# Fitting an antibody to the BRCT domain of a DNA ligase

The target is the BRCT domain of DNA ligase from Chlorobium chlorochromatii: QVNRNFEGMSLLFTGTLERYTRQQAAELVVERGGRVVESISKKTSLLVAGRDGGSKLDKAHKLGVRVISEDEFMGMM

The starting binder is an antibody Fv: VH: EVKLEESGGGLVQPGGSMKLSCVASGFTSSYYSVNWVRQSPEKGLEWVAEILILGSDTVTYYAESVKGRFTISSDKSKRSVYLQMNNLRAEDTGIYFCSLRLNLISYWGQGTLVTVSS VL: QAVVTQESALTTSPGETVTLTCRSSTGAVLDLLFANWVQEKPDHLFTGLIGGASNRVPGVPARFSGSLIGDKAALTITGAQTDDEAIYFCALLINNSWVFGGGTKLTVL

This is the structural model for those sequences.
Amino acid sequence: QVNRNFEGMSLLFTGTLERYTRQQAAELVVERGGRVVESISKKTSLLVAGRDGGSKLDKAHKLGVRVISEDEFMGMM
Amino acid sequence: EVKLEESGGGLVQPGGSMKLSCVASGFTSSYYSVNWVRQSPEKGLEWVAEILILGSDTVTYYAESVKGRFTISSDKSKRSVYLQMNNLRAEDTGIYFCSLRLNLISYWGQGTLVTVSS
Amino acid sequence: QAVVTQESALTTSPGETVTLTCRSSTGAVLDLLFANWVQEKPDHLFTGLIGGASNRVPGVPARFSGSLIGDKAALTITGAQTDDEAIYFCALLINNSWVFGGGTKLTVL
């Protein structure tokens, strides 16, 4: 039974995730009505940051894109 | 058991400075956030600042009412988060709580009173 | 200048089901707003109940549940107890800022 908790949202992943591969995480997003983007913009809903997220953390802050952890991403599902 | 303890509050004159501390224990994750939230009779609960800890990286967020005056920071080795408050105003008076957000759920400390008065 | 609105007061009785609501001036309360519910008891004792709309904090009784209903976040207490008399705050993440509602004073008689 799969909810639609990411409906209308675009997510970007950065850094090394602890529980999921990037591909697994992307599949979880799509199953729940969201989409995964490959570059950050002001329209990006959330940046999910693992270890060593690098320059994308700086860009997210600059663009006003909310950053969350992998654990927070998991809790939304 | 997650535990939070705030300290550093007290009486300060307008224009003065004060540094609050929050010690968070009872968890092992390197991914969490700490928020400062203040309570006053006039404004109820008001969020002040957030520091998101992502292993060795951090991201900070501030309420518009405190930008440029307050700085949130961390010392991960001490499991401590700080709120440096400068150029304090009477409207900054309140009980300041630190709140740990771990996996979307929050834990709260007991609060520390900050009074900004002549 | 987002405003989060809650009922100012509600009265219920032991054993009844009561639902508290949390509305945003910016629109529907979606999962992206990460609705949080916090209980305040005297003196300034805050206890987290629900985060991310529906995730119960460990140790919080199962009679407390969170959901998104219509355009609002909701906290439902199924089988209210006299010890549930408290002030309940919701907080929503809007434009990278947490915005608290004014709180609902729940009376259990």

The site combines strand residues (Met9, Leu46), helix residues (Leu57, His61, Glu72, Gly75, Met76) and a loop running from Gly64 to Ser69. Antibody residues are marked VH or VL and numbered sequentially along each chain; unmarked residues belong to the target.

All structures and effects here come from comparing computer-predicted interfaces, not from measurement. Each mutant is made from, and judged against, the best design so far, called the reference.

## The VL loops and their VH neighbours

What happens if we change VL Leu93 to Glu, in CDR-L3?

Prediction: The mutant comes out far behind the starting design. Glutamate keeps the leucine's contact with Arg66 and adds a salt bridge, but VH Tyr61 loses its hold on Arg66 and its hydrogen bond to the Val67 backbone. A charge pair may not repay the cost of burying a carboxylate and disturbing its neighbours.

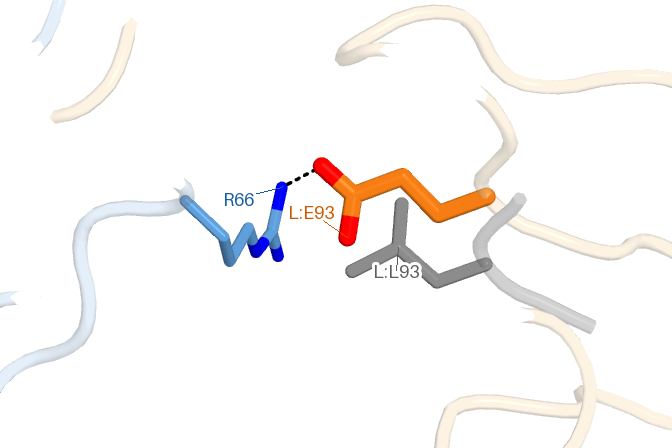
VL Leu93 to Glu beside Arg66, with the old side chain gray, the new one orange and the target blue. These views use one predicted model apiece and draw its polar contacts as dashes; the description keeps to bonds found in a majority of the models.

What about VL Val29 to Ala, in CDR-L1?

Prediction: Binding is improved in the model, and this mutant becomes the reference. Valine has no lasting contact with the target, and alanine only grazes Met9. However, VL Leu30 now settles against Met9, Ser45 and Leu46, taking over the last two from VL Leu32. The smaller residue probably helps indirectly, by letting the loop reseat.

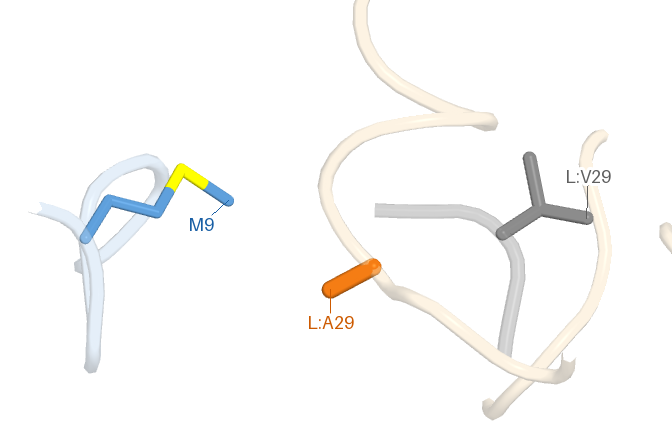
VL Val29 to Ala near Met9, with the old binder laid onto the new pose.

Suppose we combine VH Ser29 to Val, VH Leu104 to Phe and VL Leu33 to Val?

Prediction: This mutant falls far behind. In CDR-H3, phenylalanine keeps the leucine's contacts with Glu72 and Gly75 but misses Met76. The shorter VL Val33 leaves Asn5, Phe6 and Met9 for Met76, while VH Val29 gives up a faint touch on Asp71. Both leucine replacements remain hydrophobic, which suggests that shape matters, though their effects cannot be separated.

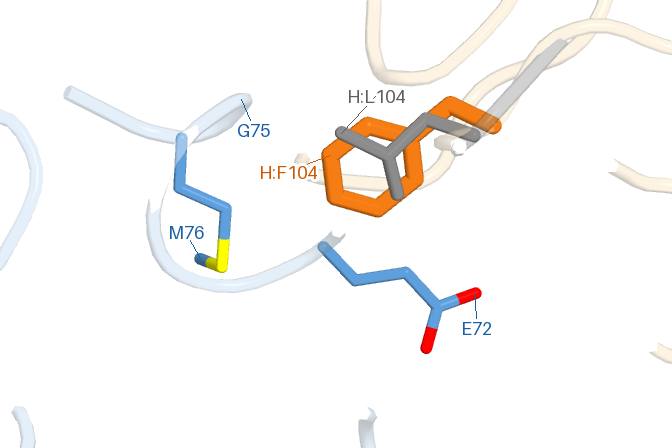
VH Leu104 to Phe, with Glu72, Gly75 and Met76.

How does the design respond to VH Ser56 to Asn, VL Phe34 to Gly and VL Leu93 to Asp?

Prediction: Computed binding is greatly reduced, and the complex cannot be placed reliably. In the reference, VL Phe34 rests on Leu46, Ile68 and Met76, VL Leu93 lies against Arg66, and VH Ser56 has no stable partner. Losing two hydrophobic side chains is a plausible cause, but there are no trustworthy new contacts to inspect.

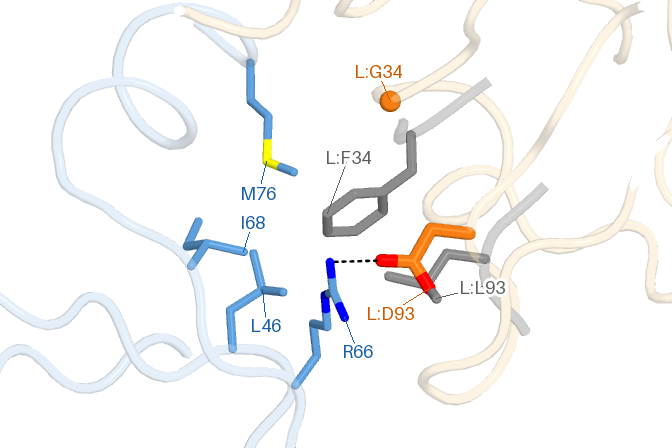
VL Phe34 to Gly and VL Leu93 to Asp, with Leu46, Arg66, Ile68 and Met76.

## Around Arg66, Val67 and Ile68

What do you expect from VH Val34 to Met, VH Leu52 to Gln and VH Asp57 to Ser?

Prediction: The mutant comes out ahead, and all three replacements enter the reference. In CDR-H2, VH Leu52 merely leans on Val67, whereas glutamine hydrogen-bonds to its backbone. VH Ser57 touches the target's Leu57 more lightly than the aspartate and removes a charge near that nonpolar side chain. Either change could help, as could VH Met34, although neither it nor the valine contacts the target steadily.

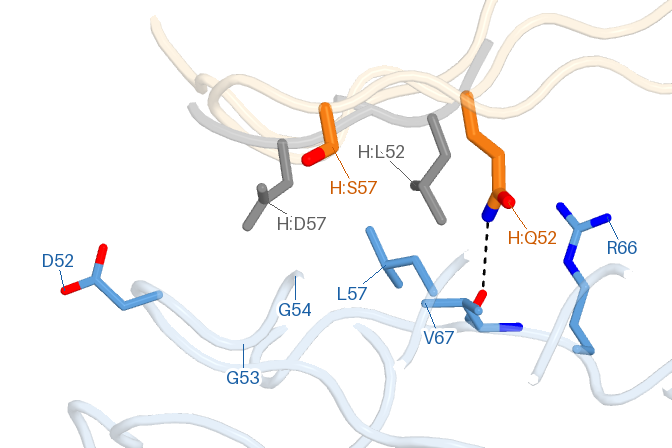
VH Asp57 to Ser and VH Leu52 to Gln, with target residues including Asp52, Leu57, Arg66 and Val67.

Where do VH Gln52 to Met, VH Leu104 to Tyr and VL Phe34 to Met take us?

Prediction: They put the design far behind. VH Met52 lies against Val67 and Ile68 but lacks the amide for the backbone hydrogen bond. VH Tyr104 retains Gly75 while losing Glu72 and Met76. VL Met34 meets those two but abandons Leu46, Arg66 and Ile68. Any of these losses could contribute.

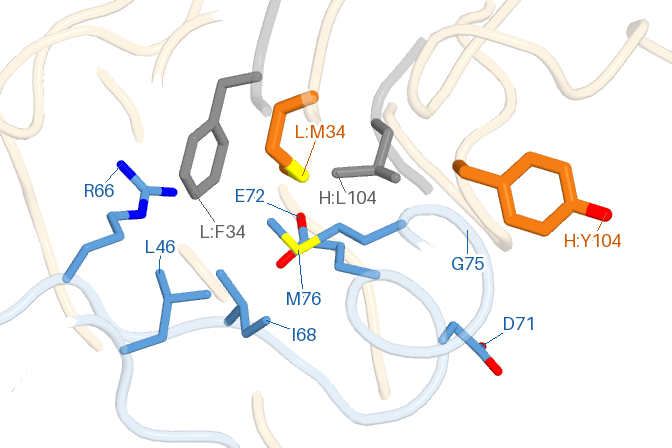
VL Phe34 to Met and VH Leu104 to Tyr, with Leu46, Arg66, Ile68, Glu72, Gly75 and Met76.

And if the replacements are VH Leu54 to Met, VL Leu33 to Tyr and VL Phe34 to Tyr?

Prediction: Modelled binding is sharply reduced. VH Met54 shifts from Leu57 toward Ile68 and Ser69, VL Tyr33 trades Phe6 for Met76, and VL Tyr34 lets go of Arg66. The hydrogen bond from VL Asn96 to Arg66 also disappears. Adjacent tyrosines may be too bulky or polar for this surface, though the methionine could share the blame.

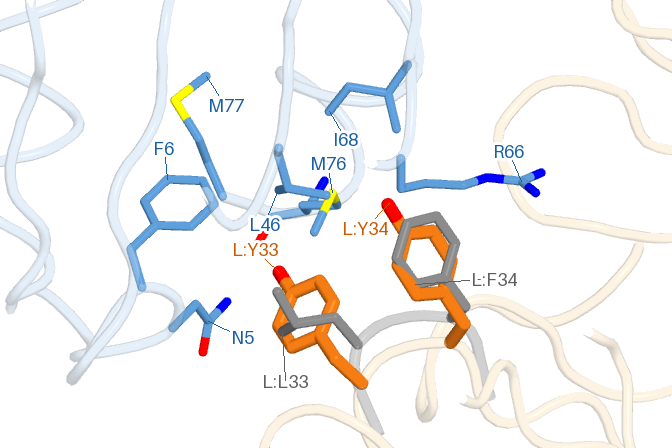
VL Phe34 to Tyr and VL Leu33 to Tyr, with Asn5, Phe6, Leu46, Arg66, Ile68 and Met76.

What does VH Glu50 to His, in CDR-H2, do on its own?

Prediction: The mutant lands far behind the reference. Glutamate forms a salt bridge with Arg66, while the mostly neutral histidine finds no steady partner. A new hydrogen bond from VH Ser56 to Asp52 apparently cannot make up for leaving the arginine without its countercharge.

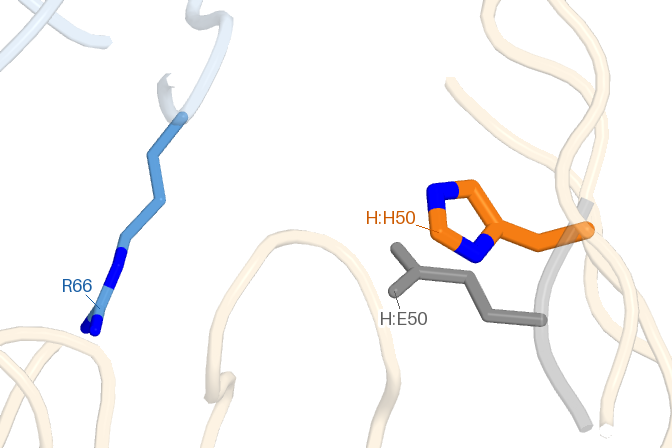
VH Glu50 to His beside Arg66.

Staying in CDR-H2, what follows from VH Leu54 to Ile with VH Thr58 to Ser?

Prediction: Computed binding is improved, and both replacements join the reference. Isoleucine covers Leu57 and Val67 just as leucine does, and VH position 58 stays out of steady contact, so the local contacts do not explain the gain. A subtle repositioning might: VH Tyr31 gains a hydrogen bond to the Gly50 backbone, and VL Leu33 reaches Met76.

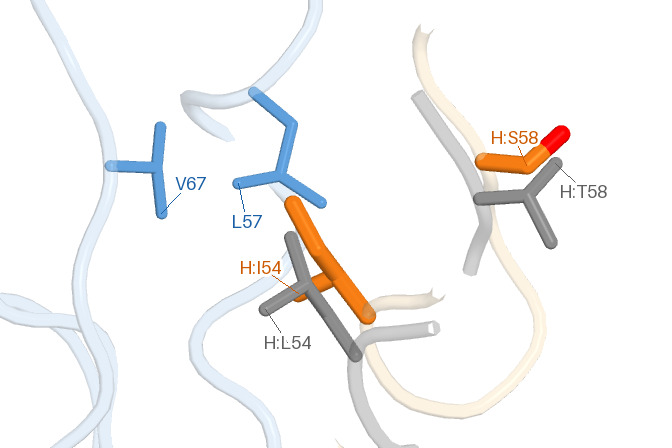
VH Leu54 to Ile and VH Thr58 to Ser, with Leu57 and Val67.

How about VH Tyr31 to Ser in CDR-H1, together with VH Arg101 to Ser in CDR-H3?

Prediction: Modelled binding is essentially unchanged, so the reference stays. VH Ser31 loses the bond to Gly50 and only brushes Ser69, while VH Ser101 removes a positive charge from near Arg66. Lost contact and relieved repulsion may cancel, or neither may matter much.

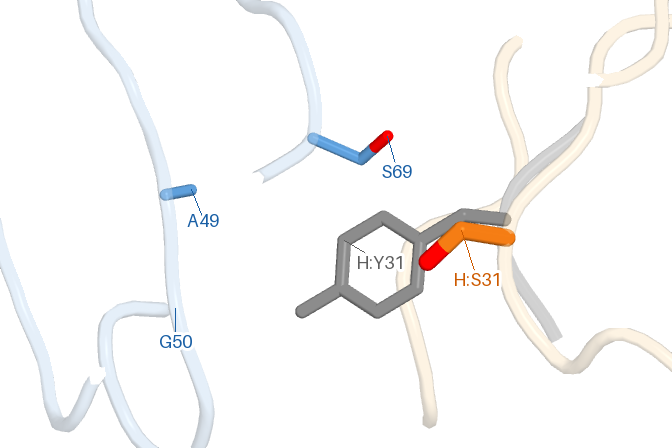
VH Tyr31 to Ser, with Ala49, Gly50 and Ser69.

What if we change VH Glu50 to Ser?

Prediction: This mutant comes out far behind. Serine makes no lasting target contact, and the salt bridge is gone. Arg66 pairs with VL Asp31 instead and loses its hydrogen bond to VL Asn96. Since histidine and serine both fare badly, the arginine seems to need a negative charge at this particular place.

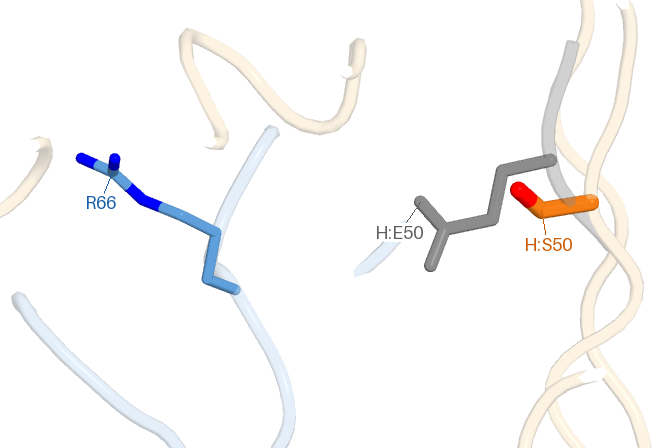
VH Glu50 to Ser beside Arg66.

## From the Met9 patch to the helices

What is the effect of VL Leu33 to Phe, VL Gly52 to Ala and VL Leu93 to Val, one in each VL loop?

Prediction: Expected binding is greatly reduced. VL Phe33 exchanges Asn5 for Leu46, which VL Leu30 loses. VL Ala52 skims Met76 rather than Gly75, and VL Val93 still meets Arg66. The ring may be displacing a useful neighbour, but this mutant does not isolate it.

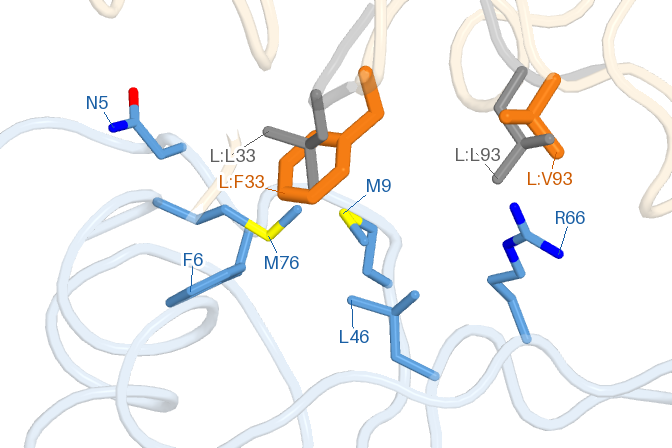
VL Leu33 to Phe and VL Leu93 to Val, with Asn5, Phe6, Met9, Leu46, Arg66 and Met76.

How does VL Leu30 to Asn, in CDR-L1, fare?

Prediction: It comes out behind. Leucine spans Met9, Ser45 and Leu46, while asparagine holds only Met9. The side chains are similar in size, so the likely problem is a polar amide on a largely hydrophobic patch.

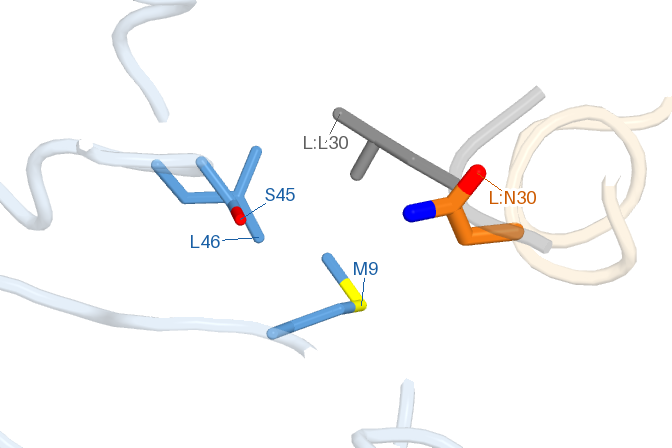
VL Leu30 to Asn, with Met9, Ser45 and Leu46.

And VH Asn103 to Ser, in CDR-H3?

Prediction: The mutant is about level with the reference and is not kept. Both side chains make only glancing contact with Asp71 and Glu72. With so little contact to lose, one small polar residue seems to serve as well as the other.

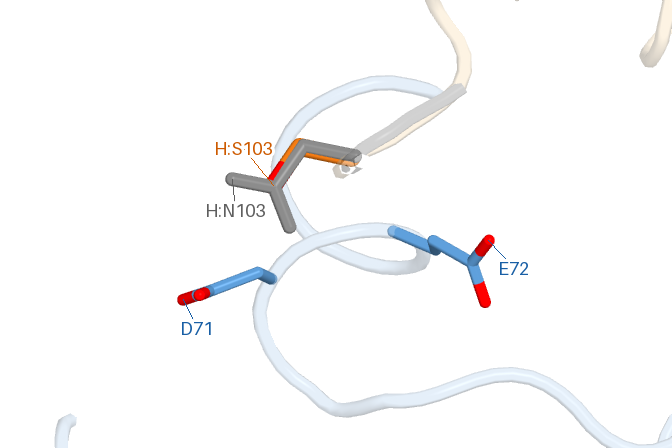
VH Asn103 to Ser, with Asp71 and Glu72.

What would you guess for VH Val59 to Met, in CDR-H2?

Prediction: Computed binding is about the same, and valine stays. Methionine keeps the contact with His61 and extends to Leu57 and Val67, while the VH Thr60 backbone gains a hydrogen bond to His61. The extra contacts bring no clear benefit, perhaps because holding a flexible side chain still has its own cost.

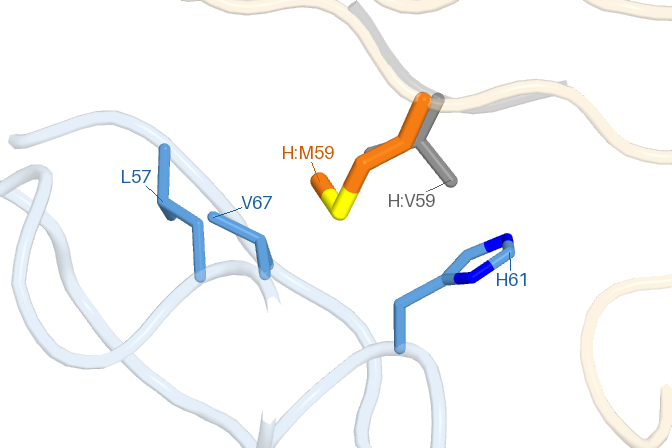
VH Val59 to Met, with Leu57, His61 and Val67.

What comes of pairing VH Ser57 to Tyr with VL Asn55 to Tyr?

Prediction: Binding is reduced in the model. VH Tyr57 rests on the target's Gly54 and Leu57, where serine scarcely reaches the latter. In CDR-L2, however, VL Tyr55 loses the asparagine's contact with Gly75, including a backbone hydrogen bond. That loss may outweigh the added packing.

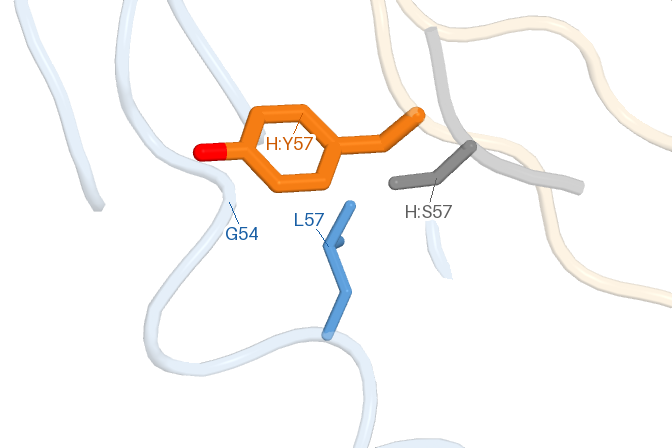
VH Ser57 to Tyr, with the target's Gly54 and Leu57.

Suppose we change VH Ser57 to Gly, VL Phe34 to Leu and VL Asn55 to Ser?

Prediction: The mutant falls far behind. VL Leu34 keeps Met76 but no longer reaches Leu46, Arg66 or Ile68, and VL Ser55 drops the bond to Gly75. VH Gly57, like serine, hardly meets Leu57. The contacts point toward the two VL replacements without distinguishing between them.

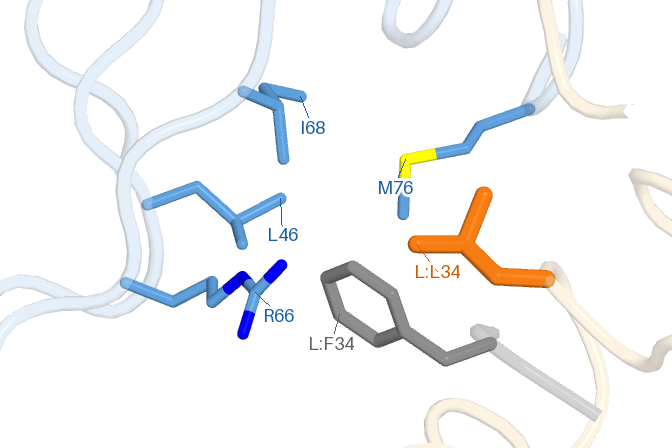
VL Phe34 to Leu, with Leu46, Arg66, Ile68 and Met76.

How do VH Tyr31 to Ile, VH Val59 to Leu and VL Phe34 to Trp compare?

Prediction: Modelled binding is roughly unchanged, and the reference stands. VH Ile31 keeps Ser69 without the bond to Gly50, and VH Leu59 stays on His61. Tryptophan loses Leu46 but still spans Arg66, Ile68 and Met76, suggesting that its broad ring can do much of phenylalanine's job.

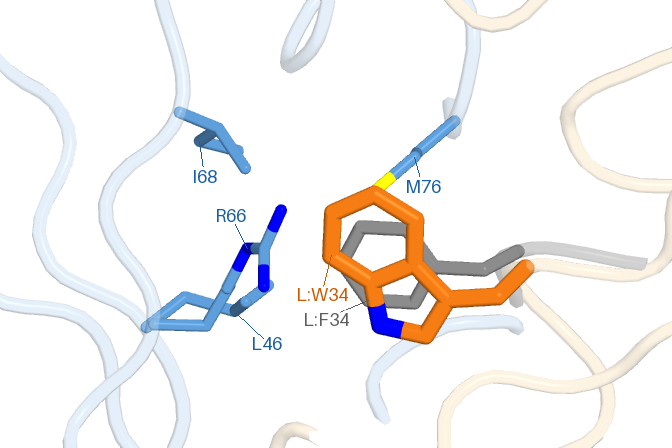
VL Phe34 to Trp, with Leu46, Arg66, Ile68 and Met76.

## The whole interface

The best design overall is the last reference: VH: EVKLEESGGGLVQPGGSMKLSCVASGFTSSYYSMNWVRQSPEKGLEWVAEIQIIGSSSVTYYAESVKGRFTISSDKSKRSVYLQMNNLRAEDTGIYFCSLRLNLISYWGQGTLVTVSS VL: QAVVTQESALTTSPGETVTLTCRSSTGAALDLLFANWVQEKPDHLFTGLIGGASNRVPGVPARFSGSLIGDKAALTITGAQTDDEAIYFCALLINNSWVFGGGTKLTVL

It carries VL Val29 to Ala, VH Val34 to Met, VH Leu52 to Gln, VH Leu54 to Ile, VH Asp57 to Ser and VH Thr58 to Ser. It comes out far ahead of the start in the prediction, with a confidently modelled interface.

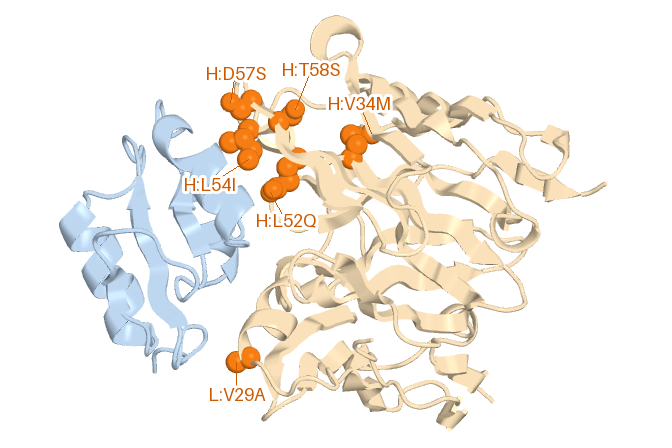
The final complex, with the target pale blue, the binder pale orange and side chains that differ from the start as orange spheres.

What, then, does this target want from a binder? Around Arg66, the predictions favor glutamate at VH 50 for the salt bridge and leucine at VL 93 for nonpolar packing. On the Met9 and Leu46 patch they favor leucine at VL 30, with a small alanine beside it at VL 29. Single replacements support each of these choices.

With less certainty, because the evidence comes from combined replacements, they favor leucines at VL 33 and VH 104, isoleucine at VH 54, and phenylalanine or perhaps tryptophan at VL 34, reaching from Arg66 to Met76. The amides of VH Gln52 and VL Asn55 appear to suit the exposed backbone at Val67 and Gly75. VH positions 31, 59, 101 and 103 tolerate the alternatives tried.

The predictions argue against removing the acid at VH 50, adding one at VL 93, or making VL 30 polar. Every mutant that shrinks VL Phe34 or resizes VL Leu33 or VH Leu104 also comes out far behind in the model, so preserving the shape of these hydrophobic contacts looks safer than adding bulk.